# Adenine phosphoribosyltransferase minibinder: substitution log

The target is adenine phosphoribosyltransferase from Sordariomyceta, possibly a single domain of it.

Target sequence: MLPTAPNFPGKDIDFRYVLNIAKQKGGLALCTSLLKSHFLGDWKKVDAVVTSETSGYVLASPLAMEIEIPLVLIAKGNKFPPPTVSVQRRMSYISSRILNASDKGRFEVDANVVRKGDSVVIVDDVLATGETLVAVLELLVKVGLQPEDISVMVAAEFPFHRGREKLWAHGFGRVAVQSLLVLDGQ

Starting binder, the first template: GDITEVTFEYDGTKVTLFLRIEKLSPKDKALLVNFVADILLPDDDDDDDDDFRVTEEEVEEFFEKYGGKDSEAETFKKLLEHALEERERRR

Predicted structure:
């Protein structure tokens, strides 16, 4: 009954392999270098790197360290002491069938770590359905950030899942989204 | 340098890299080629002592042999296509 992750034609390719780069000697350093050097904006104008639990932490942490700006973590459930700002994640069919509508679907951020007027870069490993990214963007707007001050960088994008269309449908068409690798297959 | 689109098709999938290829060291080119190949043709044998992957030395040799005839981006595309063909042959 549960849908599987999509495969590209003619082979068992799974977007979950994107983080395998971290297992290679020098792989995490390469990813950090690529994200740093390929950002189309200006890191001097960026107040923080933002990322969500858990796979996003892998790429965002070393990047924030390298740029020497704060890392803002967005977590599921009750991971931060009050005050927090939160939103309810809209889950994919797979996720909503597995999870009860409880704190597991809720994203939250410490209300003191990101401020109205900040410019931020969201970093994640994959852009597929865009559900996680929409939730993060909604949370940042709720904190008071403007969409034009938010940029997104991902290592790999899989357009089959129409993540960009999801963002547009939720009013985030003005958010700059940059993907290092795009794999466009059925 | 400007970001370069390196686009190719592999087994019905259009793959595009948006990277400044000419800025990458041979070591980083090898890592990137192997990374893309791992996504497209993953090797599930984790205890394989073979360790045959595109090496830094192979990248240097490949670019010495072909790099003067094509742009860095075109040469890198050919290297990636070669790496995928090698993985196909060894499967």
């Amino acid at each position: 009954m549960l849908p599987t992750a999509p495969n590209f034609p003619g082979k068992d390719i799974d977007f979950r392999y994107v983080l395998n780069i971290a297992k290679q000697k020098g792989g995490l350093a390469l990813c950090t270098s690529l994200l740093k050097s390929h950002f189309l904006g200006d890191w001097k104008k960026v107040d923080a790197v933002v990322t969500s639990e858990t796979s996003g932490y892998v790429l965002a942490s070393p990047l924030a360290m390298e740029i020497e700006i704060p890392l803002v973590l967005i977590a599921k459930g009750n991971k931060f002491p009050p005050p927090t700002v939160s939103v309810q994640r809209r889950m994919s069919y797979i996720s909503s069938r597995i999870l009860n509508a409880s704190d597991k679907g809720r994203f939250e951020v410490d209300a003191n770590v990101v401020r109205k007027g900040d410019s931020v870069v969201i970093v994640d490993d994959v852009l597929a359905t865009g559900e996680t990214l929409v939730a993060v963007l909604e949370l940042l707007v709720k904190v008071g950030l403007q969409p034009e001050d938010i940029s997104v960088m991902v290592a790999a994008e899989f357009p089959f899942h129409r993540g960009r269309e999801k963002l547009w449908a939720h009013g985030f068409g003005r958010v700059a989204v940059q993907s290092l690798l795009v794999l466009d297959g059925q | 340098g400007d970001i370069t689109e390196v686009t190719f098709e592999y087994d019905g999938t259009k793959v595009t890299l948006f990277l400044r290829i000419e800025k990458l060291s041979p070591k980083d080119k090898a890592l990137l080629v192997n990374f893309v190949a791992d996504i497209l043709l993953p090797d599930d044998d984790d205890d394989d002592d073979d360790d045959f992957r595109v090496t830094e030395e192979e990248v240097e040799e490949f670019f010495e042999k072909y790099g003067g005839k094509d742009s860095e981006a075109e040469t890198f595309k050919k290297l990636l296509e070669h790496a995928l063909e090698e993985r196909e042959r060894r499967r």

All structures here, and the direction of every binding change, are computed predictions that no measurement has confirmed.

## 1. Leu31 to Phe, Leu32 to Tyr, Phe35 to Gln

Three substitutions fall on the binder's first helix: Leu31 to Phe, Leu32 to Tyr and Phe35 to Gln. Together they are predicted to diminish binding, so the template stays as it is. In the template, Leu31 lies against the target's Gly26 and Leu30, and Phe35 against its Val18 and Ile21. Phe31 still covers Leu30 and adds Gln24 and Gly27, while Tyr32 reaches Leu34. Gln35, however, keeps only Ile21, and the binder's Leu19 loses its contacts with Leu34, His38 and Leu180. A polar side chain at 35 probably suits this greasy patch less well than an aromatic one.

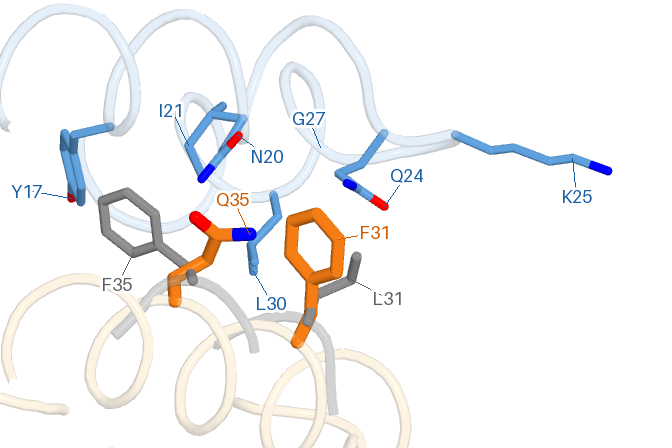
Close-up of Leu31 to Phe and Phe35 to Gln, old side chains gray and new ones orange, with target residues including Ile21, Gln24 and Leu30 in blue. These views use one predicted model apiece and draw its polar contacts as dashes; the text goes by what most predictions agree on, which may be fewer bonds.

## 2. Ile3 to Val, Lys14 to Ser, Leu17 to Val, Arg20 to Phe

This step changes two loop positions, Ile3 to Val and Arg20 to Phe, and two on the second strand, Lys14 to Ser and Leu17 to Val. The set is predicted to diminish binding, and the template is kept. Ile3 touches the target's His38 and Leu40; Val3 holds neither. Ser14 preserves the backbone pairing with Asp184, and Val17 still meets Leu181. At position 20, the arginine side chain's hydrogen bond to the backbone of Ser37 disappears, though Phe20 stays on His38. Phenylalanine has no polar group to replace that bond, which may be part of the cost.

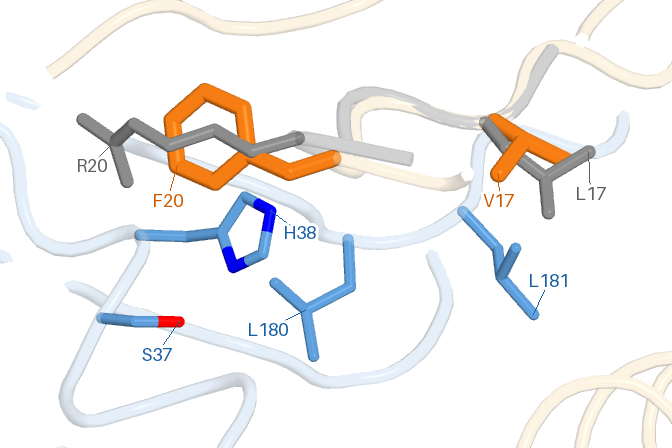
Close-up of Arg20 to Phe and Leu17 to Val, with target residues Ser37, His38, Leu180 and Leu181 drawn.

## 3. Tyr10 to Phe, Leu19 to Val, Asp28 to His, Leu40 to Phe

The substitutions are Tyr10 to Phe on the first strand, Leu19 to Val in a loop, and Asp28 to His and Leu40 to Phe on the first helix. Binding is predicted to diminish, and none of the four is carried forward. Leu19 sits in a pocket formed by the target's Leu34, His38 and Leu180, and Val19 only grazes all three. His28 remains against Leu30, and Phe40 keeps Leu183 while adding Ile13. Phe10 gives up a slight touch on Lys11. The shorter side chain at 19 may simply fill less space, but the combination cannot isolate its effect.

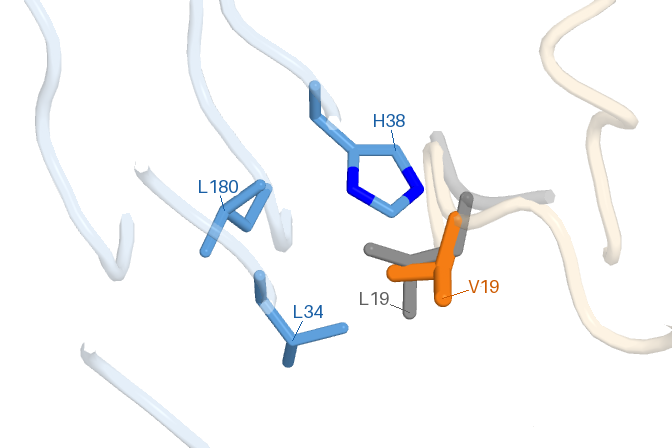
Close-up of Leu19 to Val, with target residues Leu34, His38 and Leu180 drawn.

## 4. Leu19 to Gln, Asp28 to Thr, Leu32 to Ala

Here Leu19 becomes Gln in the loop, while Asp28 to Thr and Leu32 to Ala alter the first helix. The combination is predicted to diminish binding by a large margin, and the template does not change. Gln19 keeps the target's Leu34 and forms a hydrogen bond with Ser37, but loses His38 and Leu180. Thr28 still rests on Leu30, and Ala32 grazes it much as Leu32 does. Nearby, the binder's Arg20 loses its contacts with His38, while Phe18 gains one. A polar side chain may fit poorly beside Leu34 and Leu180, though that alone hardly explains so large a drop.

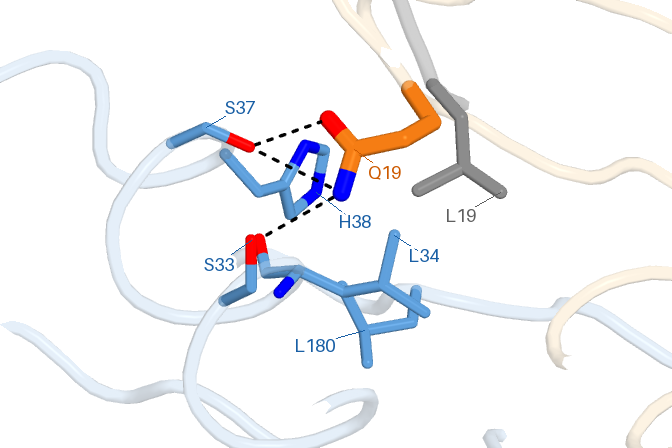
Close-up of Leu19 to Gln, with target residues Leu34, Ser37, His38 and Leu180 among those drawn.

## 5. Gly12 to Ala, Phe18 to Pro, Leu24 to Lys

Gly12 to Ala and Leu24 to Lys are loop substitutions; Phe18 to Pro falls on the second strand. This trio is predicted to diminish binding and is left out of the template. Phe18 pairs backbone to backbone with the target's Leu180 and covers Val182. Pro18 loses that pairing and Val182, touching Leu180 and making a backbone hydrogen bond to His38 instead. Ala12 and Lys24 make only slight contacts. Proline cannot hydrogen-bond through its backbone as fully as other residues, a likely handicap on a strand that pairs with the target.

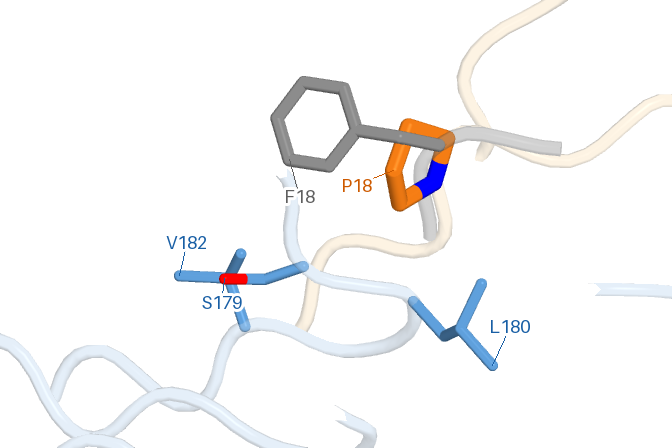
Close-up of Phe18 to Pro, with target residues Ser179, Leu180 and Val182 drawn.

## 6. Leu19 to Phe, Phe35 to Val, Leu41 to Phe

This step combines Leu19 to Phe and Leu41 to Phe, both in loops, with Phe35 to Val on the first helix. It too is predicted to diminish binding, and the template stands. Phe19 merely brushes the target's Leu34, losing the fuller contacts that Leu19 makes with Leu34, His38 and Leu180. Val35 holds Ile21 but lets go of Val18. Position 41 touches nothing before or after. The binder's Arg20 also loses His38. Valine is much smaller than phenylalanine, so it may leave the surface around Ile21 less well covered.

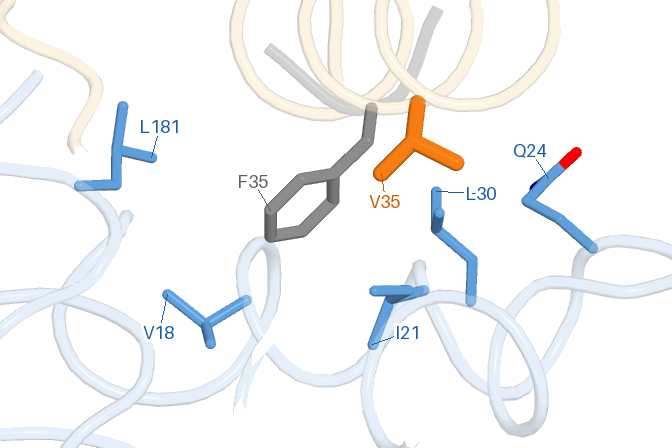
Close-up of Phe35 to Val, with target residues Val18, Ile21, Gln24, Leu30 and Leu181 drawn.

## 7. Leu31 to Ala, Ile39 to Tyr, Leu41 to Tyr

Leu31 to Ala and Ile39 to Tyr sit on the first helix, and Leu41 to Tyr lies in the loop after it. Binding is predicted to diminish sharply, so the old residues remain. Ala31 keeps the target's Leu30 but loses Gly26. Ile39 grazes several nonpolar residues, whereas Tyr39 settles on Ile13 alone. Tyr41 finds no steady partner. The whole binder also shifts on the target, and its Ile3, Leu19 and Arg20 each lose a contact. Alanine's small size at 31 may weaken the helix's hold, but the shift prevents a clean assignment.

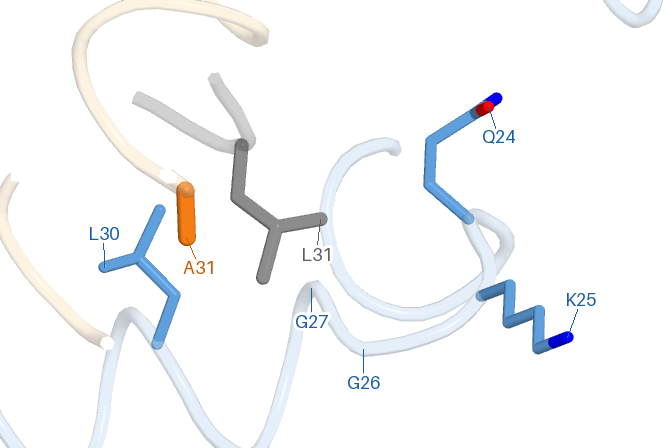
Close-up of Leu31 to Ala, with target residues Gln24, Lys25, Gly26, Gly27 and Leu30 drawn.

## 8. Gly12 to His, Thr13 to Met, Val15 to Met, Leu17 to Trp

Gly12 to His lies in a loop, followed by Thr13 to Met, Val15 to Met and Leu17 to Trp on the second strand. These four larger side chains are predicted to diminish binding, and the template is unchanged. Thr13 touches the target's Leu183 and Gly185; Met13 moves to Phe8. Met15 gains a firmer contact with Leu183, and Trp17 stays on Leu181. His12 only grazes Gly185 and Gln186. On the first helix, Val36 loses Leu181. The added bulk may crowd this edge, although the contacts are mostly exchanged rather than lost.

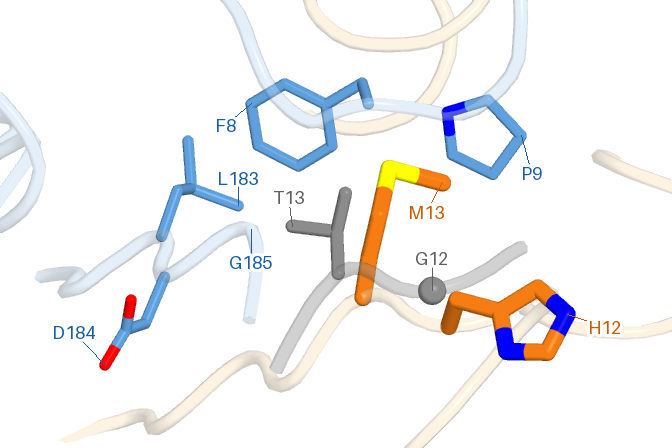
Close-up of Thr13 to Met and Gly12 to His, with target residues Phe8, Pro9, Leu183, Asp184 and Gly185 drawn.

## 9. Ile3 to Asn, Leu19 to Ala, Ile39 to Met, Leu41 to Tyr

Three substitutions are in loops, Ile3 to Asn, Leu19 to Ala and Leu41 to Tyr, and Ile39 to Met is on the first helix. The set is predicted to boost binding, and all four enter the template. Asn3 hydrogen-bonds through its side chain to the target's Leu34 backbone and also to Ser37. Met39 turns slight touches into solid contacts with Tyr17, Val18, Phe158, Leu181 and Leu183. Ala19 only grazes Leu34, Tyr41 has no steady contact, and Arg20 loses its hydrogen bonds. The binder shifts as well. Methionine's long nonpolar side chain plausibly suits this patch, but no single substitution can claim the gain.

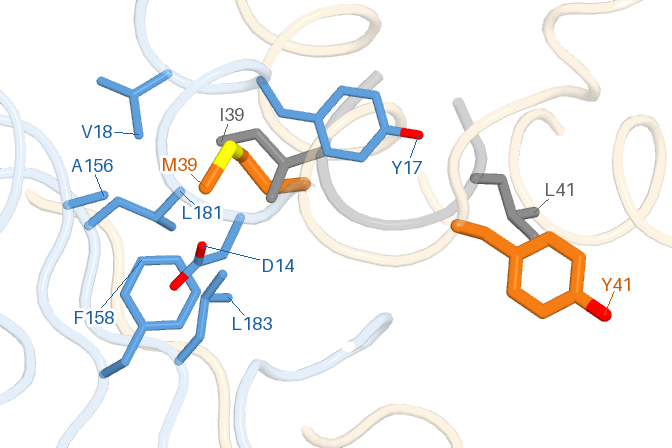
Close-up of Ile39 to Met and Leu41 to Tyr, with target residues including Tyr17, Val18, Phe158, Leu181 and Leu183 drawn.

## 10. Asp11 to Thr, Phe18 to Glu, Asp38 to Glu, Asp45 to Asn

On the new template, this step makes Asp11 to Thr and Asp45 to Asn in loops, Phe18 to Glu on the second strand and Asp38 to Glu on the first helix. The result is predicted to diminish binding, and the template stays put. Glu18 retains both the contact with the target's His38 and the backbone pairing with Leu180. Glu38 gains a hydrogen bond to Asn20. Positions 11 and 45 touch nothing either way, while Asn3 and Met39 each lose contacts. A charged side chain beside Leu180 may be unfavorable, even with the backbone pairing intact.

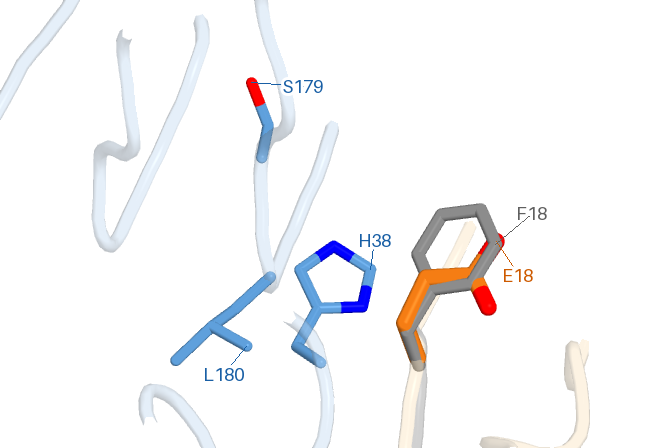
Close-up of Phe18 to Glu, with target residues His38, Ser179 and Leu180 drawn.

## 11. Thr16 to Ser, Phe18 to Met, Asp28 to Val

Thr16 to Ser and Phe18 to Met alter the second strand, and Asp28 to Val the first helix. Together they are predicted to diminish binding greatly; the template keeps its residues. Both strand positions preserve their backbone pairing, Ser16 with the target's Val182 and Met18 with Leu180. Met18 even adds side-chain contact with Leu180. Val28 is reduced to a slight touch on Leu30, and Asn3 loses its hydrogen bonds to Leu34 and Ser37. These changes do not clearly account for so large a fall.

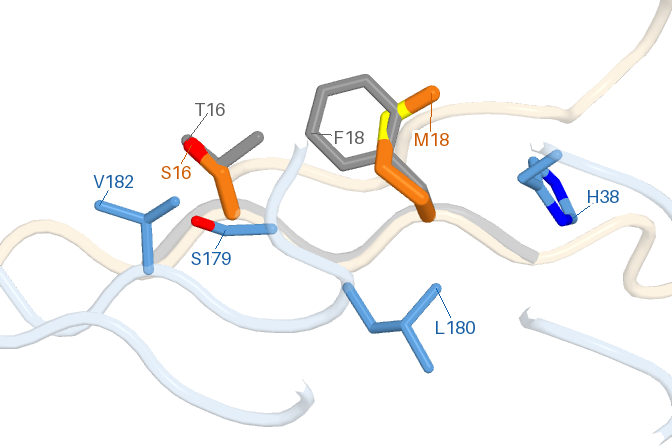
Close-up of Phe18 to Met and Thr16 to Ser, with target residues His38, Ser179, Leu180 and Val182 drawn.

## 12. Phe18 to His, Leu24 to Ile, Val36 to Pro, Leu40 to Glu

The substitutions are Phe18 to His on the second strand, Leu24 to Ile in a loop, and Val36 to Pro and Leu40 to Glu on the first helix. Binding is predicted to diminish greatly, and the template is retained. In that template, Val36 meets the target's Leu181, and Leu40 meets Phe8 and Leu183. The model finds no reliable placement for the variant, so its new contacts cannot be read. Exchanging nonpolar Leu40 for a charged residue is one plausible source of trouble, but the four changes are not separated.

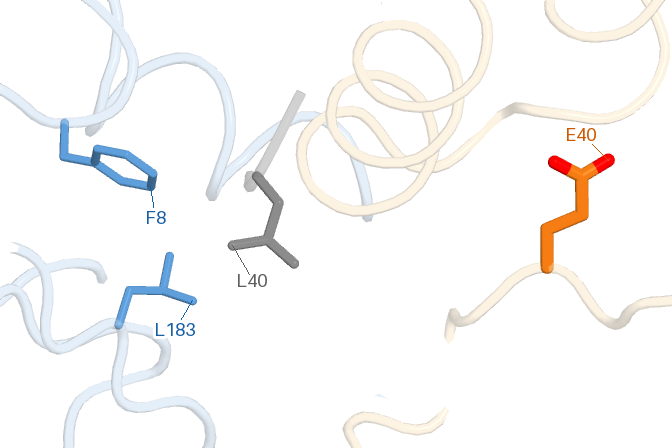
Close-up of Leu40 to Glu, with the variant laid onto the earlier design's pose and target residues Phe8 and Leu183 drawn.

## 13. Phe35 to Met, Met39 to Phe, Pro42 to Met, Asp45 to Asn

Phe35 to Met and Met39 to Phe are on the first helix; Pro42 to Met and Asp45 to Asn are in loops. Binding is predicted to stay about the same, and the template is not updated. Met35 keeps the target's Ile21 but loses Val18 and Leu181. Phe39 holds Tyr17, Leu181 and Leu183, trading Val18 and Phe158 for Ile21 and Ala156. Met42 stays on Tyr17 and adds Arg16, which Asn45 grazes. All the replacements at 35, 39 and 42 are nonpolar, so losses and gains may roughly cancel.

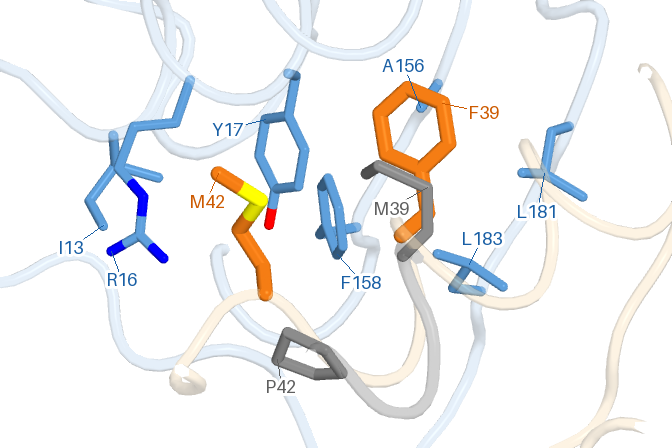
Close-up of Met39 to Phe and Pro42 to Met, with target residues including Arg16, Tyr17, Ala156, Leu181 and Leu183 drawn.

## 14. Asn3 to Asp, Phe18 to Tyr, Asp38 to Phe

This step pairs Asn3 to Asp in a loop with Phe18 to Tyr on the second strand and Asp38 to Phe on the first helix. Little change in binding is predicted, and the template remains. Asp3 gives up the hydrogen bonds to the target's Leu34 backbone and Ser37, leaving a slight touch on Ser37. Tyr18 keeps His38 and the backbone pairing with Leu180, and adds side-chain contact there. Phe38 lies against Tyr17 and Asn20. Tyrosine stays aromatic like phenylalanine, which may help position 18 tolerate the change.

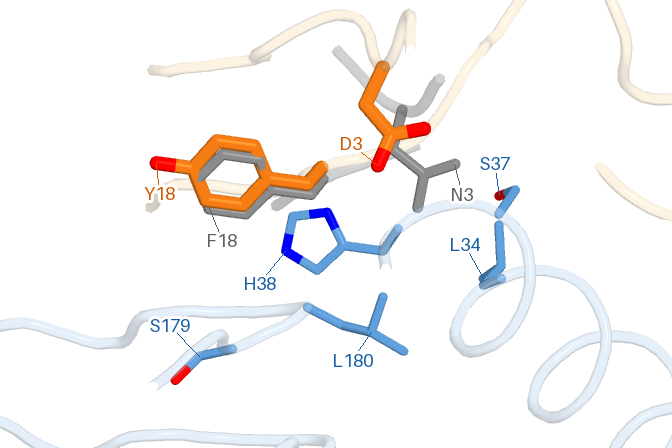
Close-up of Phe18 to Tyr and Asn3 to Asp, with target residues Leu34, Ser37, His38, Ser179 and Leu180 drawn.

## 15. Asp11 to His, Leu31 to Ile, Val59 to Ala

Asp11 to His is in a loop, Leu31 to Ile on the first helix and Val59 to Ala on the second. The trio is predicted to boost binding, and all three join the template. His11 now rests on the target's Pro3, where Asp11 has no steady contact. Ile31 keeps Gln24, Gly26 and Leu30, and its backbone hydrogen-bonds to Gln24. Position 59 touches nothing before or after. Asn3 swaps its bonds at Leu34 and Ser37 for contact with Leu40. Ile31 probably works because it stays nonpolar and similar in size to leucine, though its share of the gain is not isolated.

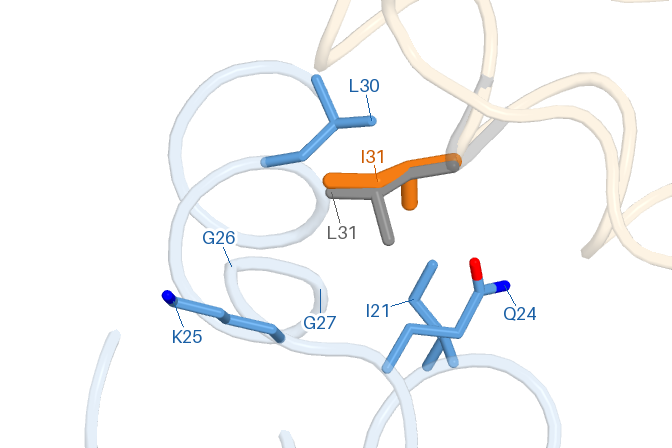
Close-up of Leu31 to Ile, with target residues Ile21, Gln24, Lys25, Gly26, Gly27 and Leu30 drawn.

## 16. Tyr10 to Arg, Ile31 to Val, Asn34 to Glu

The substitutions are Tyr10 to Arg on the first strand, with Ile31 to Val and Asn34 to Glu on the first helix. Binding is predicted to diminish, so the template is kept. Val31 retains the backbone hydrogen bond to the target's Gln24 and contact with Leu30, but loses Gly26. Arg10 drops a slight touch on Pro6, and Glu34 grazes Gln24 just as Asn34 does. Asn3 regains contacts at Leu34, Ser37 and His38, yet the set still falls short. Valine's smaller side chain may cover less of the surface at 31.

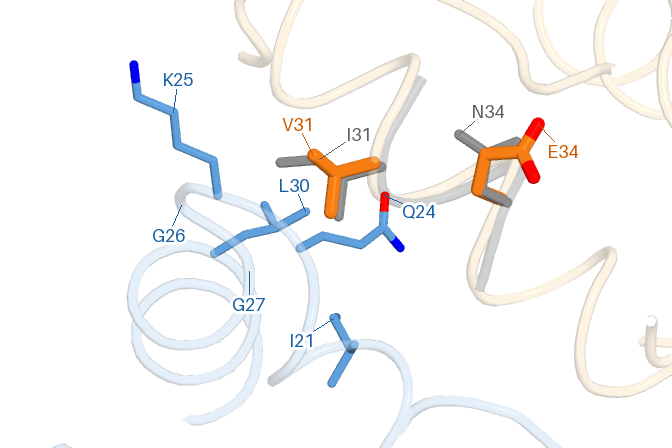
Close-up of Ile31 to Val and Asn34 to Glu, with target residues Ile21, Gln24, Gly26 and Leu30 among those drawn.

## Final design

The best design is the template from step 15, which is predicted to bind far better than the start. It carries Ile3 to Asn, Asp11 to His, Leu19 to Ala, Leu31 to Ile, Ile39 to Met, Leu41 to Tyr and Val59 to Ala.

Final binder: GDNTEVTFEYHGTKVTLFARIEKLSPKDKAILVNFVADMLYPDDDDDDDDDFRVTEEEAEEFFEKYGGKDSEAETFKKLLEHALEERERRR

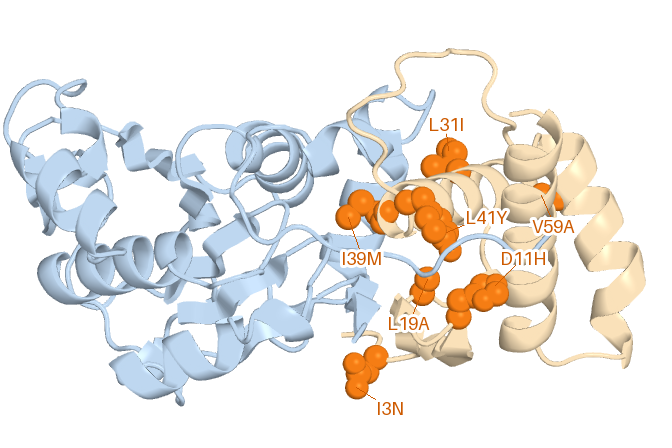
The whole final complex, target pale blue and binder pale orange, with the side chains that differ from the start as orange spheres.

## What this target wants from a binder

The predictions favor a binder strand that pairs with the target's Leu180, Val182 and Asp184 through positions 18, 16 and 14. Position 18 favors an aromatic side chain: Tyr holds level, while sets with Pro, Glu, Met or His all fall. Leu17 belongs on Leu181, since sets with Val or Trp do worse despite keeping that contact.

The first helix needs nonpolar side chains. Position 31 favors Ile or Leu over Ala, Val or Phe beside Gly26 and Leu30. Phe35 covers Ile21; Met appears tolerable there, but Gln and Val occur only in weaker sets. Met39 suits the patch around Tyr17 and Leu181, with Phe a possible substitute. Leu40 is best left nonpolar, and Asp28 best left alone, though the contacts do not show why.

Loops offer more freedom. Asn3 can hydrogen-bond near Ser37, but those bonds are not essential: they vanish in step 15 as predicted binding improves. Ala19 is acceptable in the winning background, and in the final model Tyr41 hydrogen-bonds to the backbone of Thr4. Asp38 forms a salt bridge with Lys23, while the binder's Arg53 sits near that same lysine, a like-charge pairing best not repeated.

The main things to avoid are polar or charged side chains on the nonpolar patches, proline in the pairing strand, and small residues at 31. Because every step combines substitutions, these remain leanings rather than rules.